Editing a minibinder against a DUF3006 domain-containing protein

The target, a DUF3006 domain-containing protein from Bacillaceae, has this sequence: MKGVLDRIEDGKYAVIIAEEVNKQFVILKDRLPNESQVSDWFDLQVEGDKIIDIQFDQLTTREKEAQIKNTRQRVQRKKTGSKFKRKK

The starting design is a 92-residue minibinder: MITERDFEEMRRVVDELERRYRNDERKMRKIRRLRRVVPEGNLFIILSSPDPEGTARRIMRRALYLFFEVTPGDIEEYEEAFEMFAKFAYGQ

The predicted pose of the binder on its target:
């Protein structure tokens, strides 16, 4: 299942959100793959209420970033598209 | 650098989202998570970090993702809020 690194608490606990199942997991940040950062996405293997495996999901992470970049470009174009009224 | 005034404005946006989507439980779950990203405590975490600007960018990227998932069909009504989150998520 998919999870996202939501935040680091107390400098040592990673909070992972699995939205599909509406669950929050708290693990030691040392269990994260190297160079993990807040907003990264992961593939999780879960047994009961515990994450038993966590791997960085580069594809999902990049897809989410691209969605945001495309939306920002669209929003910025809209601002410039209103030039007829605001230039006067 | 992100300030407490910026967090106050983010919280006002979250309050508006709650009012608008309060009958949509899927969106409300995401709004509740977004509210956990924008409390005053996260400013302390950012400022106490070895890299405050990088920490702020990563936290704000999470907030921006959540905001976008709540508002994709209504983004025209929230363009200023979207840019506020995006400014901090990407450093400009």
């Amino acid at each position: 299942m998919k999870g996202v690194l939501d935040r680091i608490e107390d400098g040592k606990y990673a909070v992972i959100i699995a939205e599909e199942v509406n669950k929050q997991f708290v693990i030691l940040k040392d269990r994260l793959p190297n160079e993990s950062q807040v907003s990264d996405w992961f593939d999780l293997q879960v047994e009961g209420d515990k994450i038993i495996d966590i791997q960085f999901d580069q594809l999902t992470t990049r897809e989410k970033e691209a969605q945001i970049k495309n939306t920002r470009q669209r929003v910025q174009r809209k601002k410039t598209g209103s030039k007829f009224k605001r230039k006067k | 650098m992100i300030t407490e005034r910026d967090f106050e404005e983010m919280r006002r946006v979250v309050d508006e989202l709650e009012r608008r989507y309060r009958n949509d439980e899927r969106k409300m779950r995401k709004i509740r998570r977004l509210r956990r990203v924008v409390p005053e405590g996260n400013l302390f975490i950012i400022l106490s970090s070895p890299d405050p600007e990088g920490t702020a960018r990563r936290i704000m990227r999470r907030a921006l993702y959540l905001f976008f998932e709540v508002t994709p069909g209504d983004i025209e009504e929230y363009e200023e809020a979207f840019e506020m989150f995006a400014k901090f998520a990407y450093g400009q």

The site has two parts. A target helix presents Ile68, Thr71 and Val75 among the basic Lys64, Arg72 and Lys78, and faces binder helices 4 and 5. Nearby strands and loops present target Asp6, Arg7, Glu19 and Val38 to arginines of binder helices 2 and 4. All structures and binding effects described here are computed, and only experiments could confirm them. Each variant is built from and compared with the reference, the best design so far.

The first variant has asparagine in place of Glu76 and tyrosine in place of Glu83. It is a poorer predicted binder, with no reliable pose. The two glutamates formed salt bridges with target Lys78 and Arg72, respectively. Neutral side chains probably suit this basic helix less well, though the edits cannot be judged separately.

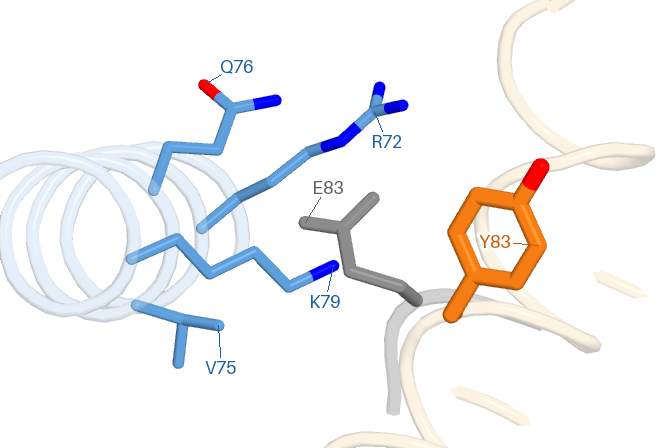
Tyrosine in place of Glu83, overlaid on the reference pose near target Arg72 and Gln76, with the old side chain gray, the new one orange and target residues blue. In every panel, a dashed line is a polar contact in that particular model; a bond that most other predictions lack is treated as absent in the text.

With arginine in place of Glu79 and tyrosine in place of Phe82, predicted affinity falls and the placement is uncertain. Glu79 lay against target Val75 and paired with Lys78, which an arginine would tend to repel. Phe82 rested on target Thr71 and Arg72, where an added hydroxyl may be hard to accommodate.

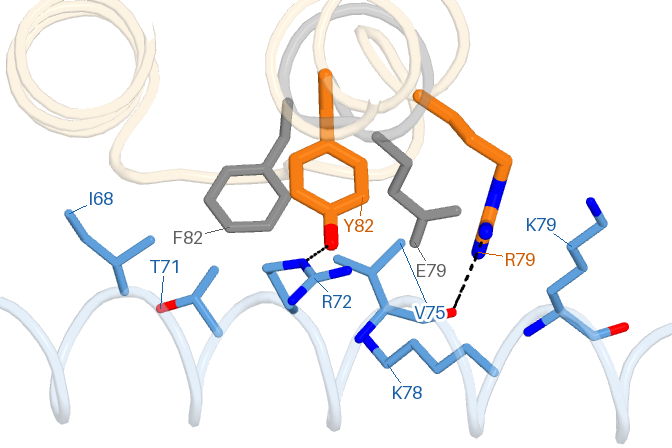
Arginine at 79 and tyrosine at 82, with target Thr71, Arg72, Val75 and Lys78.

The next variant has glutamate in place of both Arg5 and Gly41, and tyrosine in place of Ser48. Predicted affinity rises sharply. None of these positions touches the target steadily, before or after. Elsewhere, binder Arg61 gains a salt bridge with target Asp40 and a hydrogen bond to the Val38 backbone, and binder Tyr90 settles against target Arg72, while hydrogen bonds to target Asn22 and Gln24 disappear. The effect seems indirect, perhaps through a steadier fold or a lower positive charge, and no single edit can be credited. This variant becomes the reference.

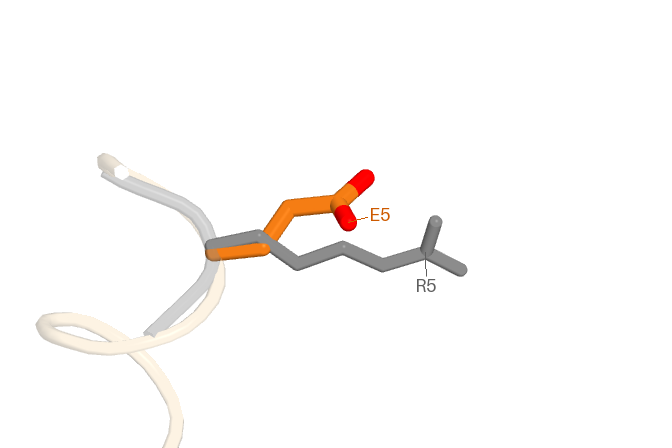
Glutamate in place of Arg5, with the old binder overlaid on the new pose and no target residue close enough to draw.

Leucine in place of Glu79, on its own, makes the modelled interaction much weaker and leaves no dependable pose. Leucine could in principle cover target Val75, but it cannot form the glutamate's salt bridge with Lys78. Together with the earlier arginine, this suggests that the negative charge matters here.

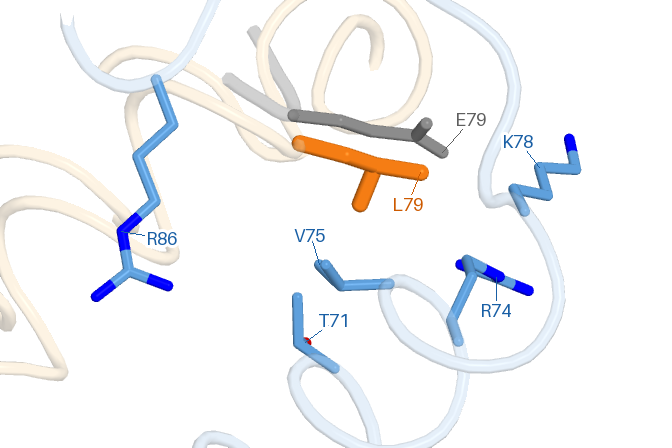
Leucine in place of Glu79, with target Arg74, Val75 and Lys78.

When glutamate takes the place of Lys87, predicted affinity decreases. An acid might seem attractive near target Arg72, but both side chains only graze it. Binder Glu79 stops packing against target Lys78, a change that offers little explanation for the result.

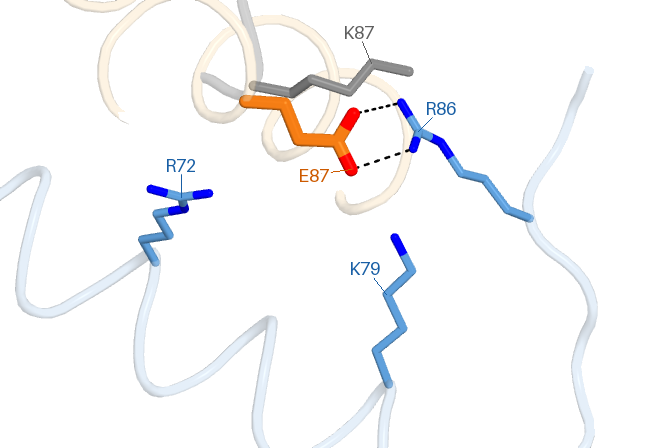
Glutamate in place of Lys87, with target Arg72, Lys79 and Arg86.

Alanine in place of Arg61, tryptophan in place of Phe82 and proline in place of Glu83 give a far poorer predicted binder, whose position cannot be assigned with confidence. Alanine cannot keep the bonds to target Val38 and Asp40. Tryptophan may be too bulky where phenylalanine met target Ile68, Thr71 and Arg72. Proline gives up the salt bridge to target Arg72 and the hydrogen bond to Gln76, and may distort helix 5.

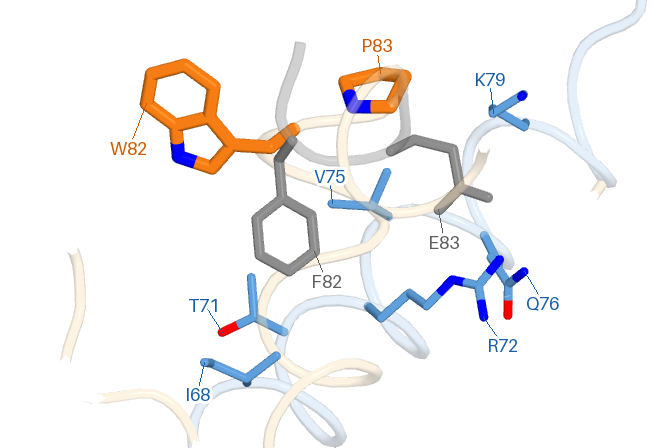
Tryptophan at 82 and proline at 83, overlaid on the reference pose near target Ile68, Thr71, Arg72 and Gln76.

Another variant has methionine in place of Leu64, serine in place of Leu66 and leucine in place of Lys87. Predicted affinity falls steeply, and no convincing pose emerges. Only Leu64 had a firm contact, with target Ile68. The more flexible methionine may fit there less well, or the loss of Leu66 may loosen the binder's own packing.

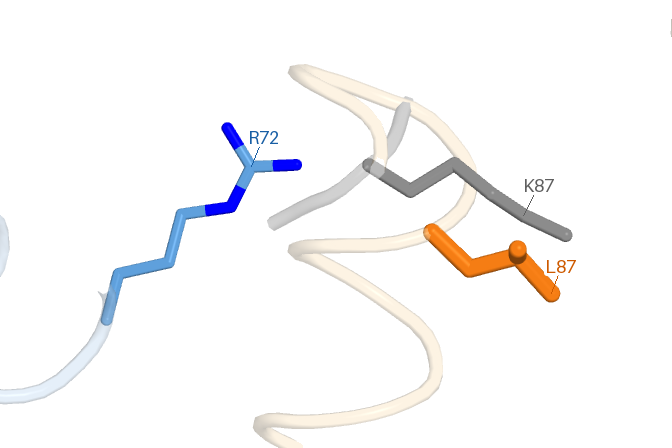
Leucine in place of Lys87, overlaid on the reference pose near target Arg72.

With proline in place of Arg26, alanine in place of Arg62 and tyrosine in place of Leu64, the modelled interaction gets much weaker and its geometry is unresolved. Arg26 paired with target Glu20. Arg62 lay across target Asp6, Arg7 and Val38 and bonded to the Asp6 backbone. Neither replacement has that reach, proline may disturb helix 2, and tyrosine may crowd target Ile68.

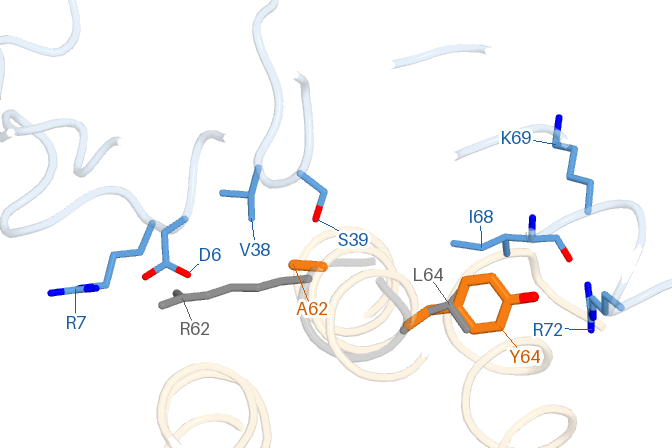
Alanine at 62 and tyrosine at 64, overlaid on the reference pose near target Asp6, Arg7, Val38 and Ile68.

Glutamine in place of Thr55 yields a poorer predicted binder. Neither residue contacts the target steadily. Further along helix 4, Arg61 now touches target Ser39, but Arg61 and Arg62 lose their hydrogen bonds to the target backbone, and binder Glu79 packs less against target Lys78. A small shift in how the helix sits may be responsible.

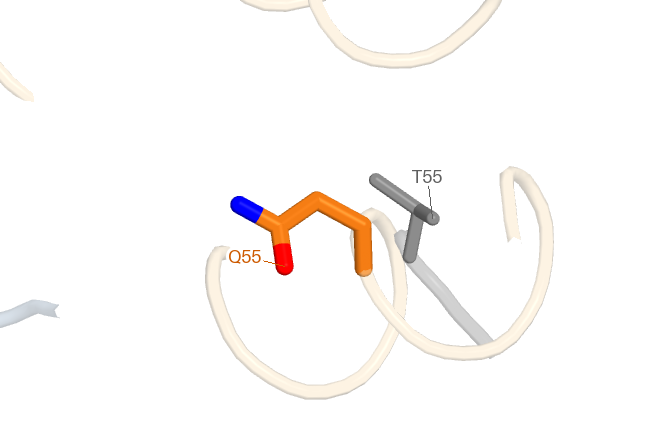
Glutamine in place of Thr55, with the old binder overlaid on the new pose and no target residue within drawing range.

With serine in place of Pro39 and glycine in place of Pro72, predicted affinity increases. Both positions lie in binder loops, without steady target contact. Binder Arg62 even loses its hydrogen bond to the backbone of target Asp6, so the contacts do not explain the gain. Freer loops may let the helices settle more comfortably. Both edits enter the reference.

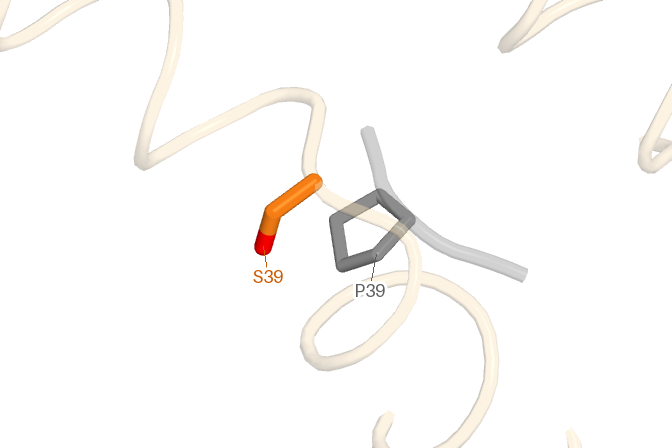
Serine in place of Pro39, with no target residue near enough to show.

The following variant has threonine in place of Leu64, glutamine in place of Phe68 and glutamate in place of Ala86. The modelled interaction gets weaker. Locally the edits look reasonable: Thr64 and Gln68 still touch target Ile68, Gln68 hydrogen-bonds to target Thr71, and Glu86 adds a salt bridge to target Arg72. However, the ring's packing on target Gln67 and Thr71 is gone, and the pose shifts. Binder Arg61 releases target Val38 and Asp40, and binder Arg29 releases target Glu19. The new polar bonds apparently do not repay these losses.

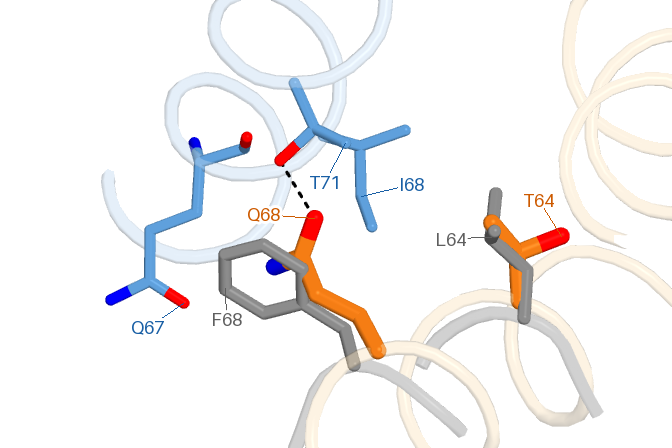
Glutamine at 68 and threonine at 64, with target Gln67, Ile68 and Thr71.

Glutamate in place of Arg33, arginine in place of Tyr65 and leucine in place of Glu77 make predicted affinity fall a long way. Position 33 trades a salt bridge with target Glu19 for one with Arg7, but brings its negative charge close to Asp6. Arg65 pairs with target Asp6 and bonds to Ser39, abandoning the tyrosine's packing on Ile68. Position 77 has no steady contact. Binder Arg61 again loses target Val38 and Asp40, so the new pairings may come at the expense of better ones.

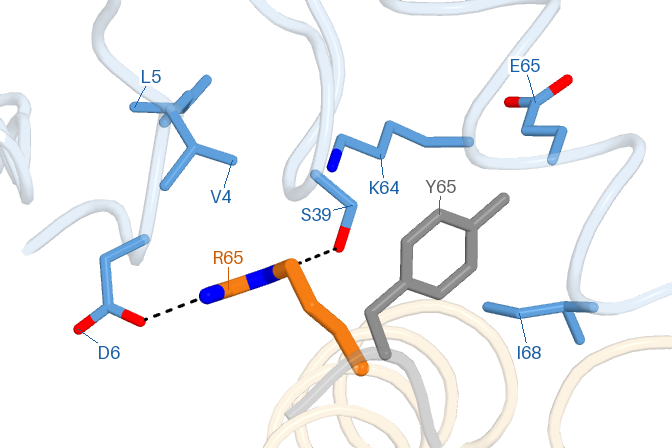
Arginine in place of Tyr65, with target Val4, Asp6, Ser39 and Ile68.

Serine in place of Arg36 gives a better predicted binder. The arginine sat close to target Arg7, whereas serine makes no steady contact, so relief of repulsion is the likely cause. Helix 2 also changes partners: Arg33 moves from target Glu19 to Asp6, and Lys30 takes over the Glu19 salt bridge from Arg29. The edit is carried forward.

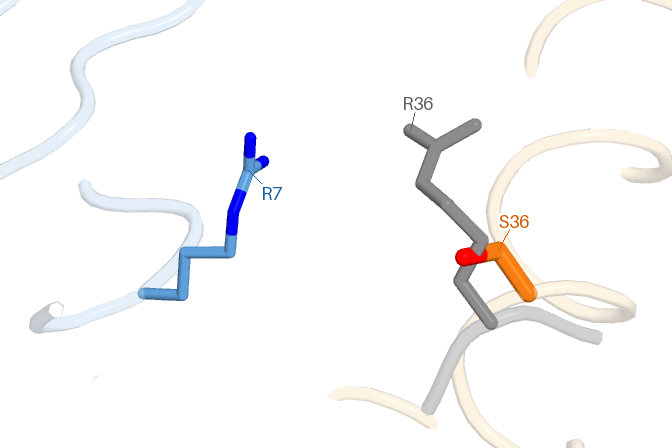
Serine in place of Arg36, with target Arg7.

With glutamate in place of Phe44 and tyrosine in place of Phe88, predicted affinity decreases greatly. Neither position has a steady target contact in either design. Binder Arg33 swings from target Asp6 back to Glu19, and binder Lys30 loses its salt bridge there. The phenylalanines may support the binder's fold, which more polar replacements could unsettle.

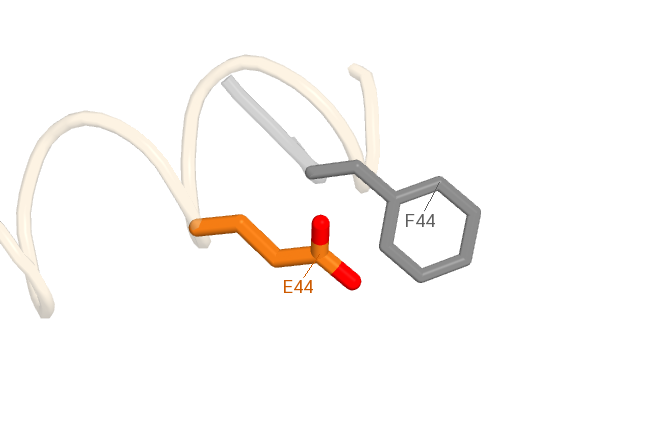
Glutamate in place of Phe44, with no target residue in range.

Serine in place of both Arg29 and Phe82 produces a much poorer predicted binder that finds no trustworthy pose. Arg29 rested on target Asn22, and Phe82 spanned target Ile68, Thr71 and Arg72. Serine is too short to cover either surface. Larger and smaller replacements for Phe82 have now accompanied losses, although always alongside other edits.

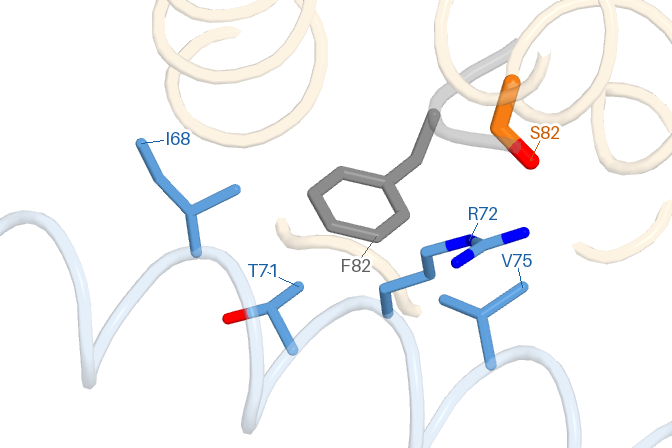
Serine in place of Phe82, with target Ile68, Thr71, Arg72 and Val75.

Lysine in place of Arg29 and glutamine in place of Arg33 make the modelled interaction far weaker, with the docking left in doubt. Lysine keeps the charge of the residue that touched target Asn22, but glutamine cannot keep the salt bridge to target Asp6. Losing the positive charge at 33 is a plausible cause, also consistent with the glutamate variant, though neither isolates it.

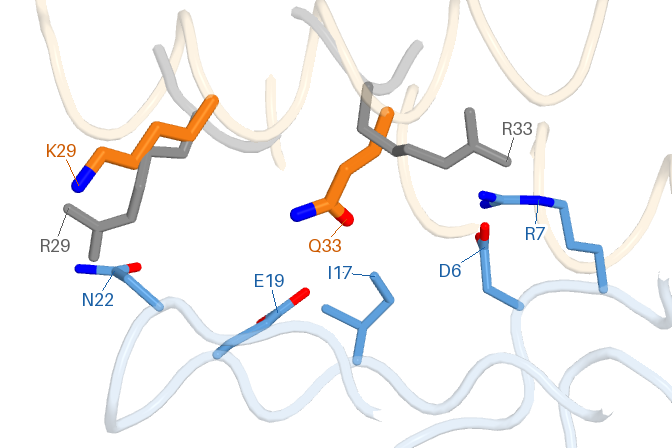
Glutamine at 33 and lysine at 29, with target Asp6, Arg7, Glu19 and Asn22.

Given glycine in place of Ala63, predicted affinity falls. Neither residue holds a target contact, but glycine favors helices less than alanine and may loosen helix 4 amid its contact residues. Binder Arg29 and Arg33 return to target Glu19, while binder Lys30 lets go of it.

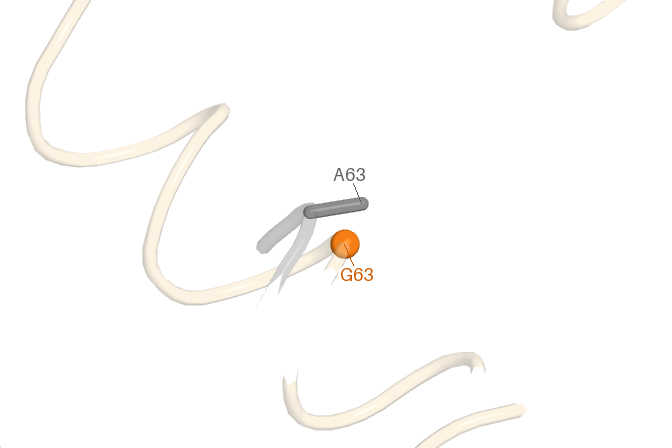
Glycine in place of Ala63, with no target residue close enough to appear.

Glutamate in place of Lys87, tried on the current reference, leaves predicted affinity about the same. The position still only brushes target Arg72. Contacts appear between binder Ile75, Phe82 and Glu83 and target Thr71, Val75 and Gln76, respectively, without net benefit. The edit's earlier cost thus seems to depend on its background, and the reference stays.

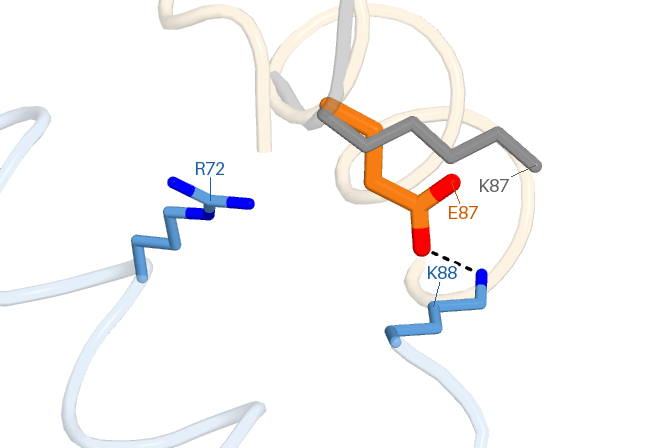
Glutamate in place of Lys87, with target Arg72 and Lys88.

The best design overall carries Glu5, Ser36, Ser39, Glu41, Tyr48 and Gly72. It is a far better predicted binder than the start, with a confidently modelled interface: MITEEDFEEMRRVVDELERRYRNDERKMRKIRRLRSVVSEENLFIILYSPDPEGTARRIMRRALYLFFEVTGGDIEEYEEAFEMFAKFAYGQ

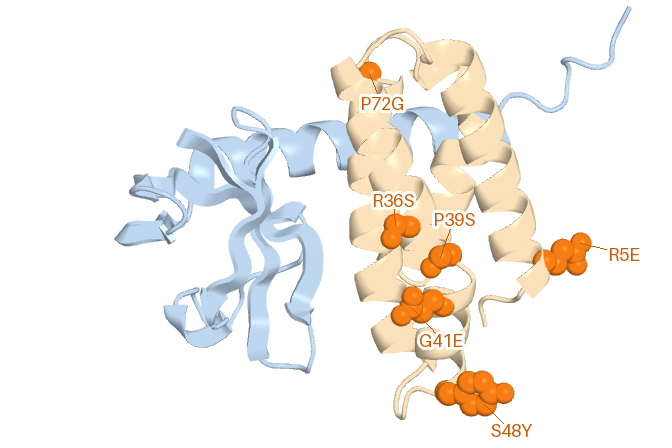
The whole final complex, with the target pale blue, the binder pale orange and the side chains that differ from the start as orange spheres.

Against the target helix, the predictions favor hydrophobic packing flanked by acids. Binder Leu64, Tyr65, Phe68 and Phe82 gather around target Ile68, and binder Ala86 and Tyr90 lie against target Arg72. Binder Glu79 and Glu83 pair with target Lys78 and Arg72, and the evidence for an acid is most direct at 79. Against the strands and loops, the predictions favor long basic side chains: binder Arg61 for target Asp40 and the Val38 backbone, Arg33 and Arg62 for target Asp6, and Lys30 for target Glu19. Position 36, beside target Arg7, does better with a small neutral residue than with arginine.

The predictions argue against removing those paired charges, resizing Phe82, trading aromatic packing for polar bonds, or putting glycine or proline into the contact helices, though much of this evidence comes from combined edits. They also favor attention to the scaffold, since positions with no steady target contact account for both large gains and large losses.